A helical glutamate, lying near a loop phenylalanine, was the landmark of this site on a bacterial SMI1/KNR4 family protein. The binder was an antibody Fv. None of these designs was made or assayed, so every structure and outcome is a prediction.

Target sequence: MAPNDIATIESALGFFLPKSYVDVVTNYPAELANTEAPDFGLFDDPTLIIDANRTVRTDGYCGEPWPDQYVIIGENGCGDYYVVTKNATQFSVGFADHEAMECNPFASNLDEFVAKLIVEQNGG

Starting heavy and light chains, each numbered sequentially: VH: EVQLVESGGGVVQPGRSLRLSCAASEFIFSNYNMHWVRQAPGKGLEWVALIYYDGSKKYYADSVKGRFTISRDNSKNTLYLQMNSLRAEDTAVYYCAREANGPFPTDDPREVWGQGTTVTVSS VL: EIVMTQSPAFMSATPGDKVNISCKASQDVLRYVNWYQQKPGEAAIFIIQEAANLQPGISPRFSGSGYGTDFTLTINNIESEDAAYYFCLQDFNNAKTFGGGTKVEIK

Predicted starting complex, target first:
């Protein structure tokens, strides 16, 4: 993802993305680039990021208002989202489960998140 | 109060090596990325190197790539800079710094610098 | 490598003045420019994060602005204690780079 794509996303959403997330997507992991992960893992398309984050803020999520602090960075293809915190000084990644209606810890940082996705792409 | 204390500076001949240390106290060292910054006499600031909180990633300025190695020992709350193949242009005060807004929830997000240690490379 | 060009290299100000220091990036760095103050013989003090975010404990007389390639540090109602070197730093990519610095003197 290019720097101009980040500016497009931030303009469209009306808030800043966490720097740790920007660092990862502007140097998108090569191990994920030729997998399903850009669509079902860690988003690499400004349109997917914008649409997902707008939809939950407009429509809510599973009948509940979307907590404003959470920023969607990916999905698992089953209606669950991977999230980071809007104003976080931190790299932690959460998991918004559409069935449990909870946001639970998934990874303590983006590097661990990427490693988990790589394992998933390898069938693990 | 958060403290960073650099040591290991000195006078050395070109081509020699030095190892700088930075002792950290009054914060959870393993929660923060750390970097080195240097300042040549009468000159501006130059960023030197960065190391992630767990040591998993290291980044260097082009001027020092291949000669300097940043490292950390989280069990000793210590940051290191191994400087090999030293040149006259490496002469500077070297500052250890704690990166602001580290990768973990912290009570103190401030960037903090040490007082510096002087390296002089001369024949 | 991203080059950061500061201007002016030197300025003289009178107490109460409003001072602007410019920093220009060689490529788009979004908002990822930090500002530092350094008095002679001392370590630098972090004053502005990500173009505009004032650090805790720093006087609200300091402010920052900019996005992309053009950034400004502003000191309102400058005081004698503000005499220092000021540096910008780009923090967008893996290798950070400082600007050349601006020396501010107070008459």
């Amino acid at each position: 993802m290019a720097p101009n794509d980040i500016a497009t996303i931030e303009s469209a959403l009306g808030f800043f993305l966490p720097k740790s997330y920007v660092d990862v997507v502007t140097n998108y992991p090569a191990e994920l680039a030729n997998t399903e992960a850009p669509d079902f893992g860690l988003f690499d398309d400004p349109t997917l990021i914008i649409d997902a984050n707008r939809t939950v803020r407009t429509d809510g999520y599973c009948g509940e208002p979307w907590p404003d602090q959470y920023v969607i960075i990916g999905e698992n293809g089953c209606g669950d989202y991977y999230v980071v915190t809007k104003n976080a000084t931190q790299f932690s990644v959460g998991f918004a489960d559409h069935e449990a209606m909870e946001c639970n810890p998934f990874a303590s940082n983006l590097d661990e998140f990427v490693a988990k996705l790589i394992v998933e792409q390898n069938g693990g | 109060e958060v403290q960073l204390v650099e040591s290991g500076g000195g006078v050395v001949q070109p081509g020699r090596s030095l190892r700088l240390s930075c002792a950290a106290s009054e914060f959870i060292f393993s929660n923060y990325n750390m970097h080195w910054v240097r300042q040549a006499p009468g000159k501006g600031l130059e960023w030197v190197a960065l190391i992630y909180y767990d040591g998993s990633k290291k980044y260097y300025a082009d001027s020092v790539k291949g000669r300097f190695t940043i490292s950390r020992d989280n069990s000793k709350n210590t940051l290191y800079l191994q400087m090999n193949s030293l040149r006259a242009e490496d002469t500077a005060v070297y500052y250890c710094a704690r990166e602001a807004n580290g990768p973990f929830p912290t009570d103190d997000p401030r960037e903090v610098w040490g007082q510096g240690t002087t390296v002089t490379v001369s024949s | 490598e991203i080059v950061m060009t500061q201007s002016p290299a030197f300025m003289s100000a009178t107490p109460g003045d409003k001072v602007n220091i410019s920093c220009k990036a060689s490529q788009d760095v979004l908002r990822y420019v930090n500002w530092y103050q350094q008095k002679p013989g001392e370590a630098a003090i972090f004053i502005i994060q990500e173009a505009a975010n004032l650090q805790p404990g720093i006087s609200p007389r300091f402010s920052g602005s900019g996005y992309g390639t053009d950034f400004t540090l502003t000191i309102n109602n400058i005081e004698s204690e503000d005499a220092a070197y000021y540096f910008c730093l780009q923090d967008f990519n893996n290798a950070k780079t400082f600007g050349g610095g601006t020396k501010v003197e107070i008459k």

At the start, the light chain faced that glutamate, Glu10, and the target's surface from Pro3 to Val22. The heavy chain reached the target's Thr89, Gln90, Asn109 and Asp111.

## Round 1: light-chain 31

Replacing light-chain arginine 31 with leucine, in CDR-L1, made predicted affinity fall steeply. Arginine had formed a salt bridge with the target's Glu10, packed against Phe16 and hydrogen-bonded to the Leu17 backbone. Leucine can make neither polar interaction, which probably explains why the variant had no reliable pose.

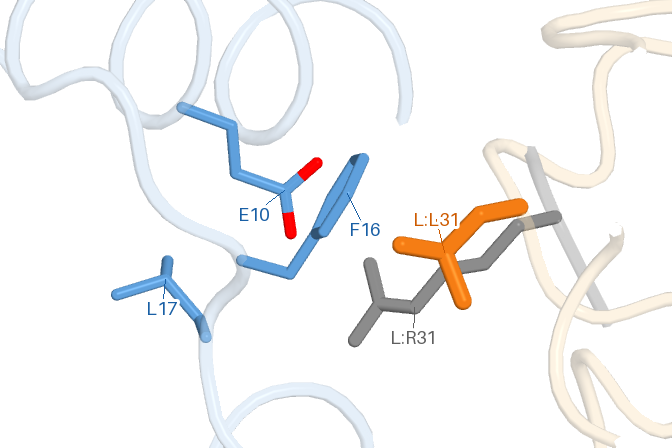
Light-chain arginine 31 to leucine near Glu10, Phe16 and Leu17, with the old side chain gray, the new one orange and target residues blue. Here and below, any dashes link polar atoms that lie close in one sampled model; the text follows the consensus of the predictions, so the two can differ.

## Round 2: heavy-chain 103

Heavy-chain proline 103 to tryptophan, in CDR-H3, ranked lower. Proline had only grazed the target's Gln90, Phe91 and Ser108, and the variant could not be placed with certainty. Tryptophan may have been too bulky, or the loop may have needed proline's rigidity.

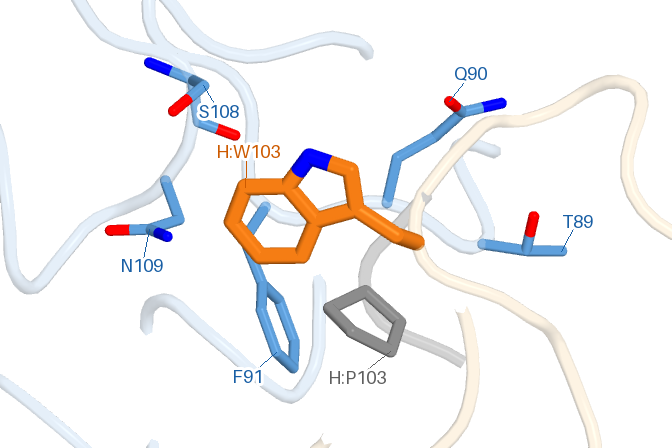
Heavy-chain proline 103 to tryptophan, overlaid on the earlier pose near Gln90, Phe91 and Ser108.

## Round 3: heavy-chain 102, light-chain 30 and 31

Heavy-chain glycine 102 to glutamine, light-chain leucine 30 to valine and light-chain arginine 31 to glutamate together made binding far less likely, by the model. No dependable pose remained. Gly102 in CDR-H3 had brushed the target's Thr89 and Gln90, while Leu30 in CDR-L1 had covered Pro3 and Ile6. Putting an acid opposite the target's Glu10 was the likeliest problem, though it was not isolated.

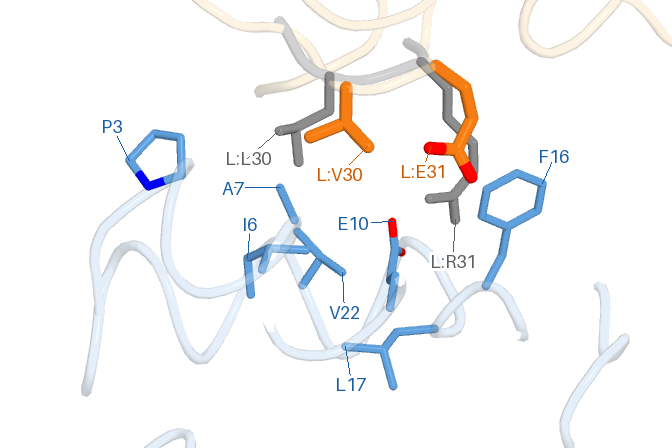
Light-chain arginine 31 to glutamate and leucine 30 to valine, overlaid on the earlier pose near Pro3, Ile6 and Glu10.

## Round 4: heavy-chain 56

Heavy-chain serine 56 to glycine, in CDR-H2, was predicted to be harmless but no improvement. Neither residue kept any lasting contact with the target, and the starting design remained the current lead.

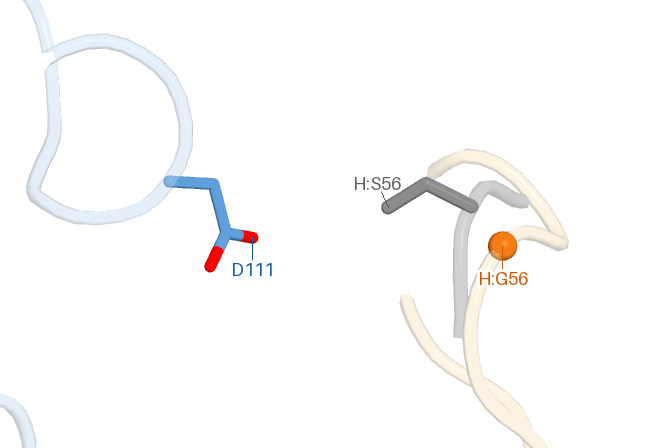
Heavy-chain serine 56 to glycine, with the target's Asp111.

## Round 5: heavy-chain 101, light-chain 32 and 92

With heavy-chain asparagine 101 to threonine, light-chain tyrosine 32 to glutamine and light-chain phenylalanine 92 to tyrosine, the design ranked far lower. Asn101 in CDR-H3 had rested on the target's Thr89, Tyr32 in CDR-L1 on Lys19 and Val22, and Phe92 in CDR-L3 on Pro3. The variant's pose was uncertain. Both light-chain replacements made nonpolar contacts more polar, a plausible cost.

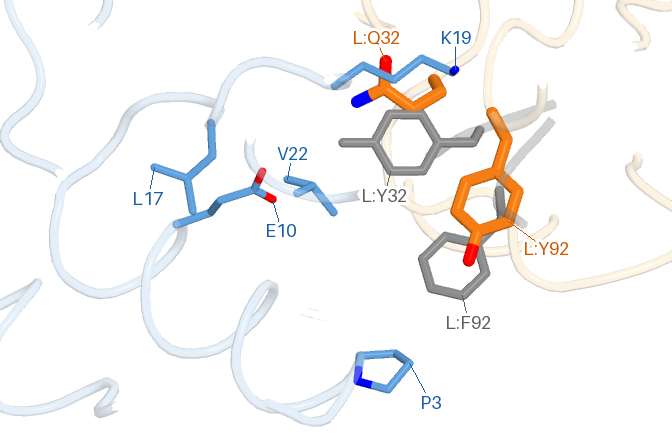
Light-chain phenylalanine 92 to tyrosine and tyrosine 32 to glutamine, near Pro3, Lys19 and Val22.

## Round 6: heavy-chain 57 and 102, light-chain 30

Heavy-chain lysine 57 to arginine, heavy-chain glycine 102 to tyrosine and light-chain leucine 30 to lysine were jointly predicted to be very harmful. No trustworthy pose emerged. Arginine could in principle have kept the CDR-H2 salt bridge to the target's Asp111. Crowding near Thr89, or a charge against nonpolar Pro3 and Ile6, seemed likelier causes.

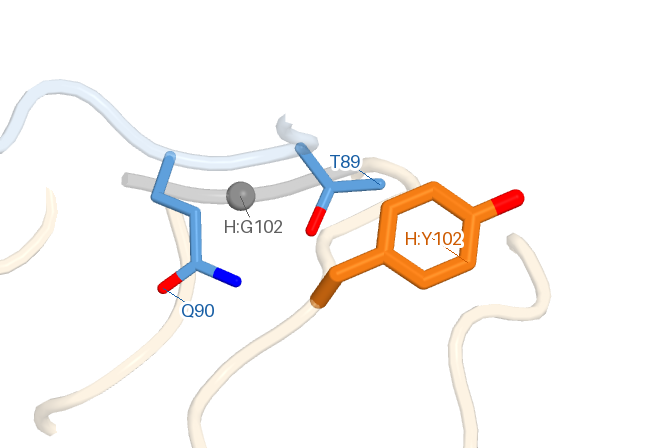
Heavy-chain glycine 102 to tyrosine, overlaid on the earlier pose near Thr89 and Gln90.

## Round 7: light-chain 92

Light-chain phenylalanine 92 to tyrosine, now alone, lowered predicted affinity. The ring had packed against the target's Pro3, and adding a hydroxyl left the pose unresolved, perhaps because that polar group lacked room or a partner. The milder fall suggested that the other replacements in round 5 had also cost something.

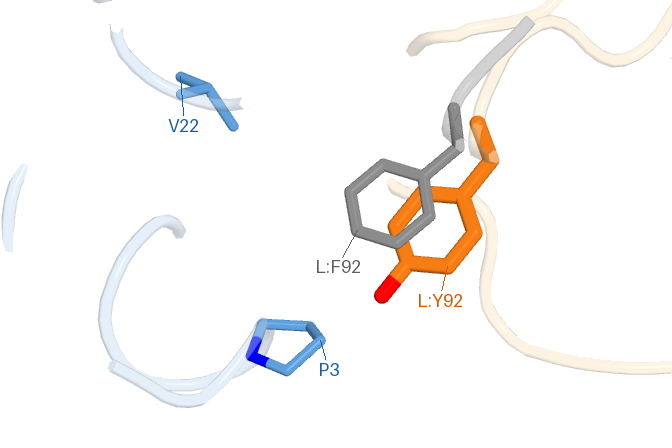
Light-chain phenylalanine 92 to tyrosine, near Pro3 and Val22.

## Round 8: heavy-chain 102

Heavy-chain glycine 102 to glutamine, by itself, left the ranking essentially unchanged. Slight contact shifted from the target's Thr89 and Gln90 to Phe91, and the heavy-chain Pro103 backbone gained a hydrogen bond to Asn109. The replacement was not kept, but its neutrality pointed to the light chain as the trouble in round 3.

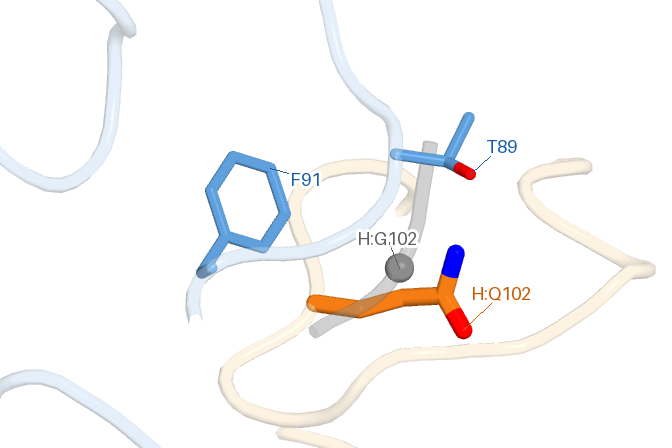
Heavy-chain glycine 102 to glutamine, near Thr89 and Phe91.

## Round 9: heavy-chain 105

Changing heavy-chain proline 105 to phenylalanine, in CDR-H3, made the design less likely to bind, by the model. Proline had sat against the target's Gln90, whereas the variant found no convincing pose. As at position 103, a compact ring that restrains the backbone apparently suited the loop better than a large aromatic.

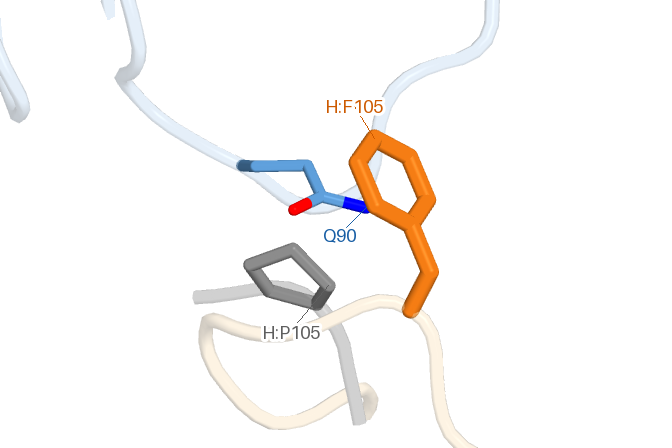
Heavy-chain proline 105 to phenylalanine, overlaid on the earlier pose beside Gln90.

## Round 10: light-chain 30

Light-chain leucine 30 to isoleucine raised predicted affinity, and the variant became the current lead. Isoleucine covered the same target residues, Pro3 and Ile6, while nearby light-chain Asp28 began to pack on Pro3. Branching closer to the backbone may have improved the fit without sacrificing nonpolar bulk.

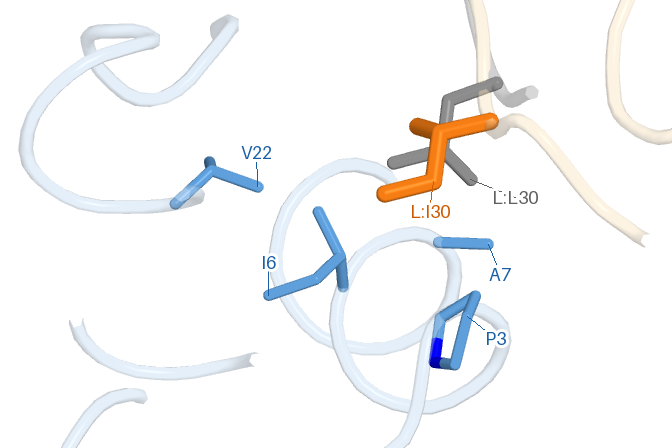
Light-chain leucine 30 to isoleucine, near Pro3, Ile6, Ala7 and Val22.

## Round 11: heavy-chain 109, light-chain 28 and 32

Heavy-chain proline 109 to alanine, light-chain aspartate 28 to phenylalanine and light-chain tyrosine 32 to phenylalanine were together predicted to be helpful. All were carried forward. In CDR-L1, Phe28 extended aspartate's contact with the target's Pro3 along the helix to Asn4 and Ala7, and Phe32 still lay on Lys19 and Val22. Ala109 in CDR-H3 lightly touched Thr89, where proline had made no regular contact. The broader helix coverage was a plausible reason, but credit belonged to the set.

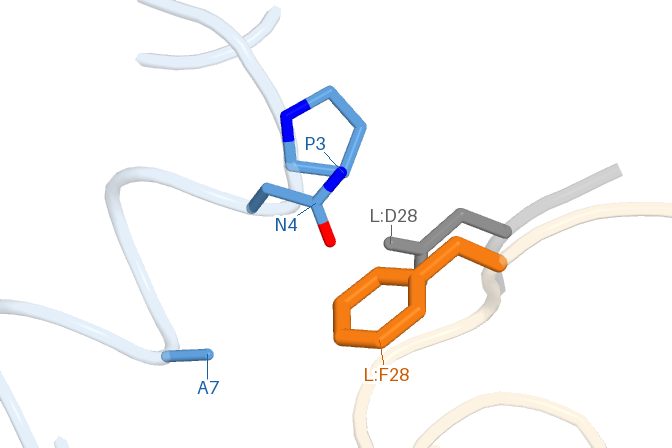
Light-chain aspartate 28 to phenylalanine, near Pro3, Asn4 and Ala7.

## Round 12: heavy-chain 102 and 103, light-chain 28

Heavy-chain glycine 102 to aspartate, heavy-chain proline 103 to glycine and light-chain phenylalanine 28 to aspartate ranked below the current lead. Asp102 left the target's Thr89 region to pack on Lys19 and hydrogen-bond with Ser20. Gly103 gave up proline's packing on Asn109 and merely skimmed Asn87 to Thr89. Light-chain Phe92 gained Thr26, but Asp28 retained only Pro3. The new bonds apparently did not offset the lost packing and loop rigidity.

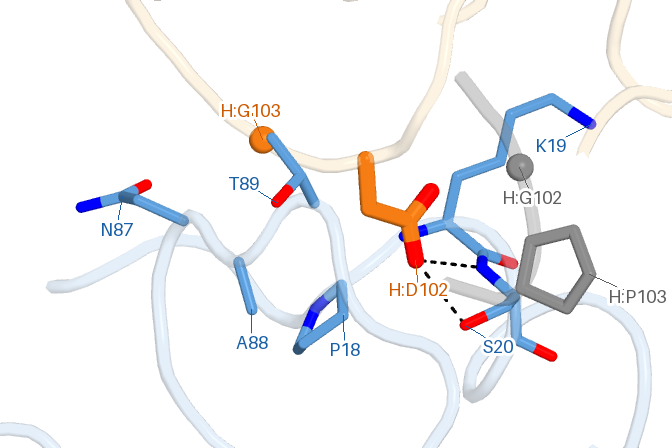
Heavy-chain glycine 102 to aspartate and proline 103 to glycine, with the old binder overlaid on the new pose near Lys19, Ser20 and Thr89.

## Round 13: light-chain 28, 31 and 32

Predicted affinity fell sharply with light-chain phenylalanine 28 to lysine, arginine 31 to leucine and phenylalanine 32 to leucine. The variant lost the rings that had covered the target's first helix and its Lys19 and Val22, and had no credible pose. Leu31 alone had been very harmful in round 1, so little could be inferred about the others.

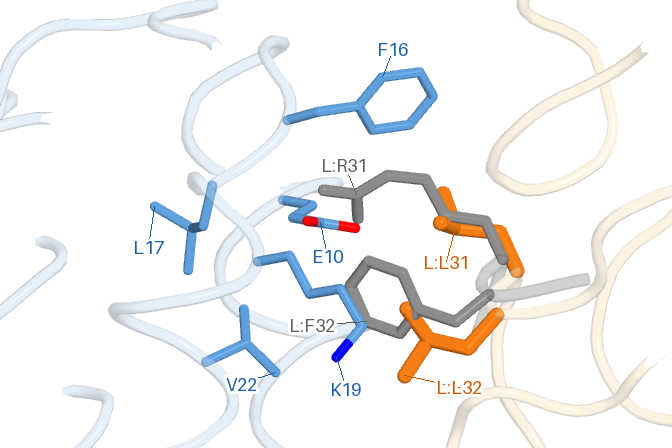
Light-chain arginine 31 to leucine and phenylalanine 32 to leucine, overlaid on the earlier pose near Glu10, Phe16, Lys19 and Val22.

## Round 14: light-chain 95

Light-chain alanine 95 to proline, in CDR-L3, ranked higher and was kept in the current lead. Neither residue had persistent target contact, so the effect was presumably indirect. Heavy-chain Tyr53 gained a hydrogen bond to the target's Asp111, and light-chain Phe92 gained packing on Thr26. Proline may have steadied the loop in a favorable shape.

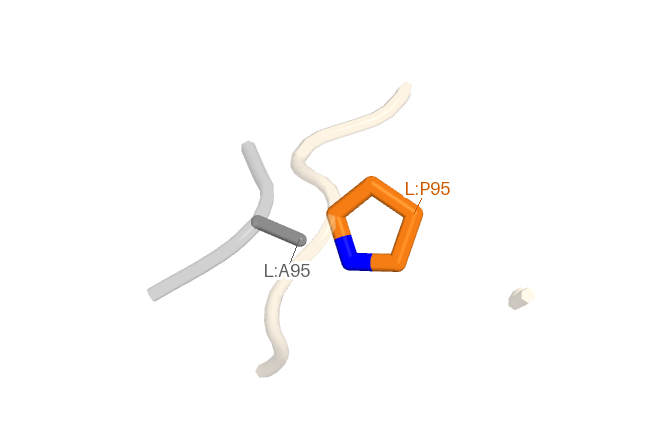
Light-chain alanine 95 to proline, with no target residue near enough to draw.

## Round 15: light-chain 50

After light-chain glutamate 50 to lysine, in CDR-L2, the design was much less likely to bind, by the model. Glutamate had made only glancing contact with the target's Lys19, yet the variant had no settled pose. Charge acts at a distance, so the reversal probably turned attraction into repulsion.

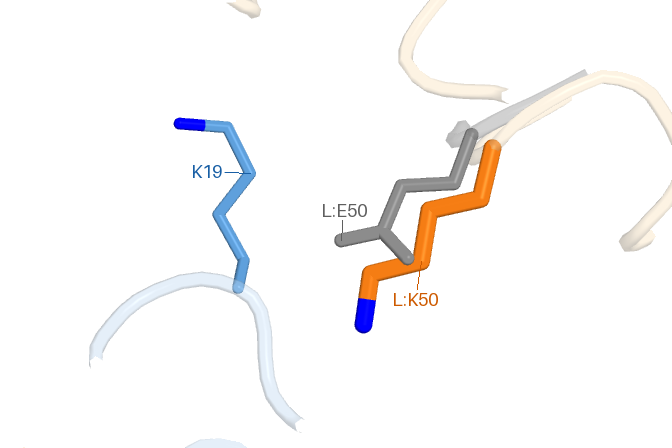
Light-chain glutamate 50 to lysine, beside Lys19.

## Round 16: light-chain 28

Light-chain phenylalanine 28 to tyrosine was predicted to be harmful. Tyrosine kept the target's Pro3 and Asn4 but lost Ala7, suggesting that the hydroxyl shifted the ring off part of the helix.

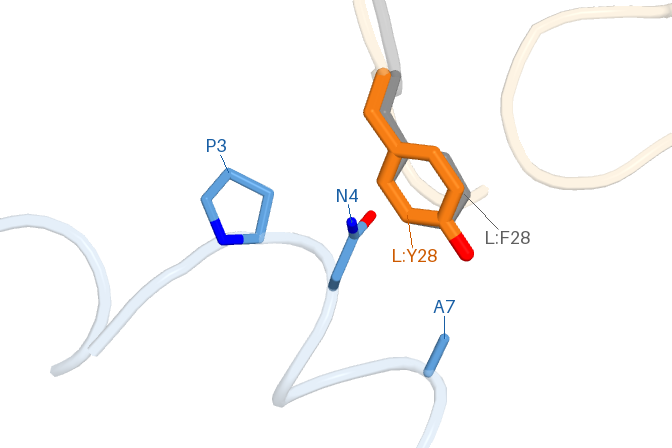
Light-chain phenylalanine 28 to tyrosine, near Pro3, Asn4 and Ala7.

## The resulting design

The round 14 design was the best overall, ranking far above the start with a confidently modelled interface. It carried heavy-chain Ala109 and light-chain Phe28, Ile30, Phe32 and Pro95.

Final sequences: VH: EVQLVESGGGVVQPGRSLRLSCAASEFIFSNYNMHWVRQAPGKGLEWVALIYYDGSKKYYADSVKGRFTISRDNSKNTLYLQMNSLRAEDTAVYYCAREANGPFPTDDAREVWGQGTTVTVSS VL: EIVMTQSPAFMSATPGDKVNISCKASQFVIRFVNWYQQKPGEAAIFIIQEAANLQPGISPRFSGSGYGTDFTLTINNIESEDAAYYFCLQDFNNPKTFGGGTKVEIK

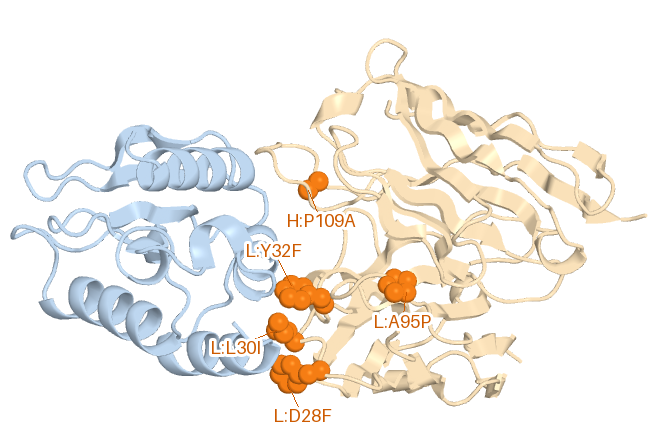
The final complex, with the target pale blue, the binder pale orange and side chains that differ from the start as orange spheres.

## What the target wants

The predictions favored a light chain that met Glu10 with polar partners and covered the surrounding surface with nonpolar ones. Light-chain Arg31 supplied the salt bridge, supported by a hydrogen bond from framework Tyr67. Phe28, Ile30 and Phe92 covered the target's helical surface around Pro3, and Phe32 lay across Lys19 and Val22.

The target's Lys19 accepted a backbone hydrogen bond involving light-chain Asp91 and appeared to prefer an acid at light-chain 50. Light-chain Lys96 remained close to it, a possible repulsion that went untested. Proline was favored at light-chain 95, away from the contact surface.

On the heavy chain, Tyr53 hydrogen-bonded to the target's Asp111 and Pro105 packed on Phe91 and Ser92, while positions 56 and 102 tolerated some change. The predictions argued against removing light-chain Arg31, adding positive charge near the target's Lys19, putting tyrosine at light-chain 28 or 92, and replacing heavy-chain Pro103 or Pro105 with large aromatics.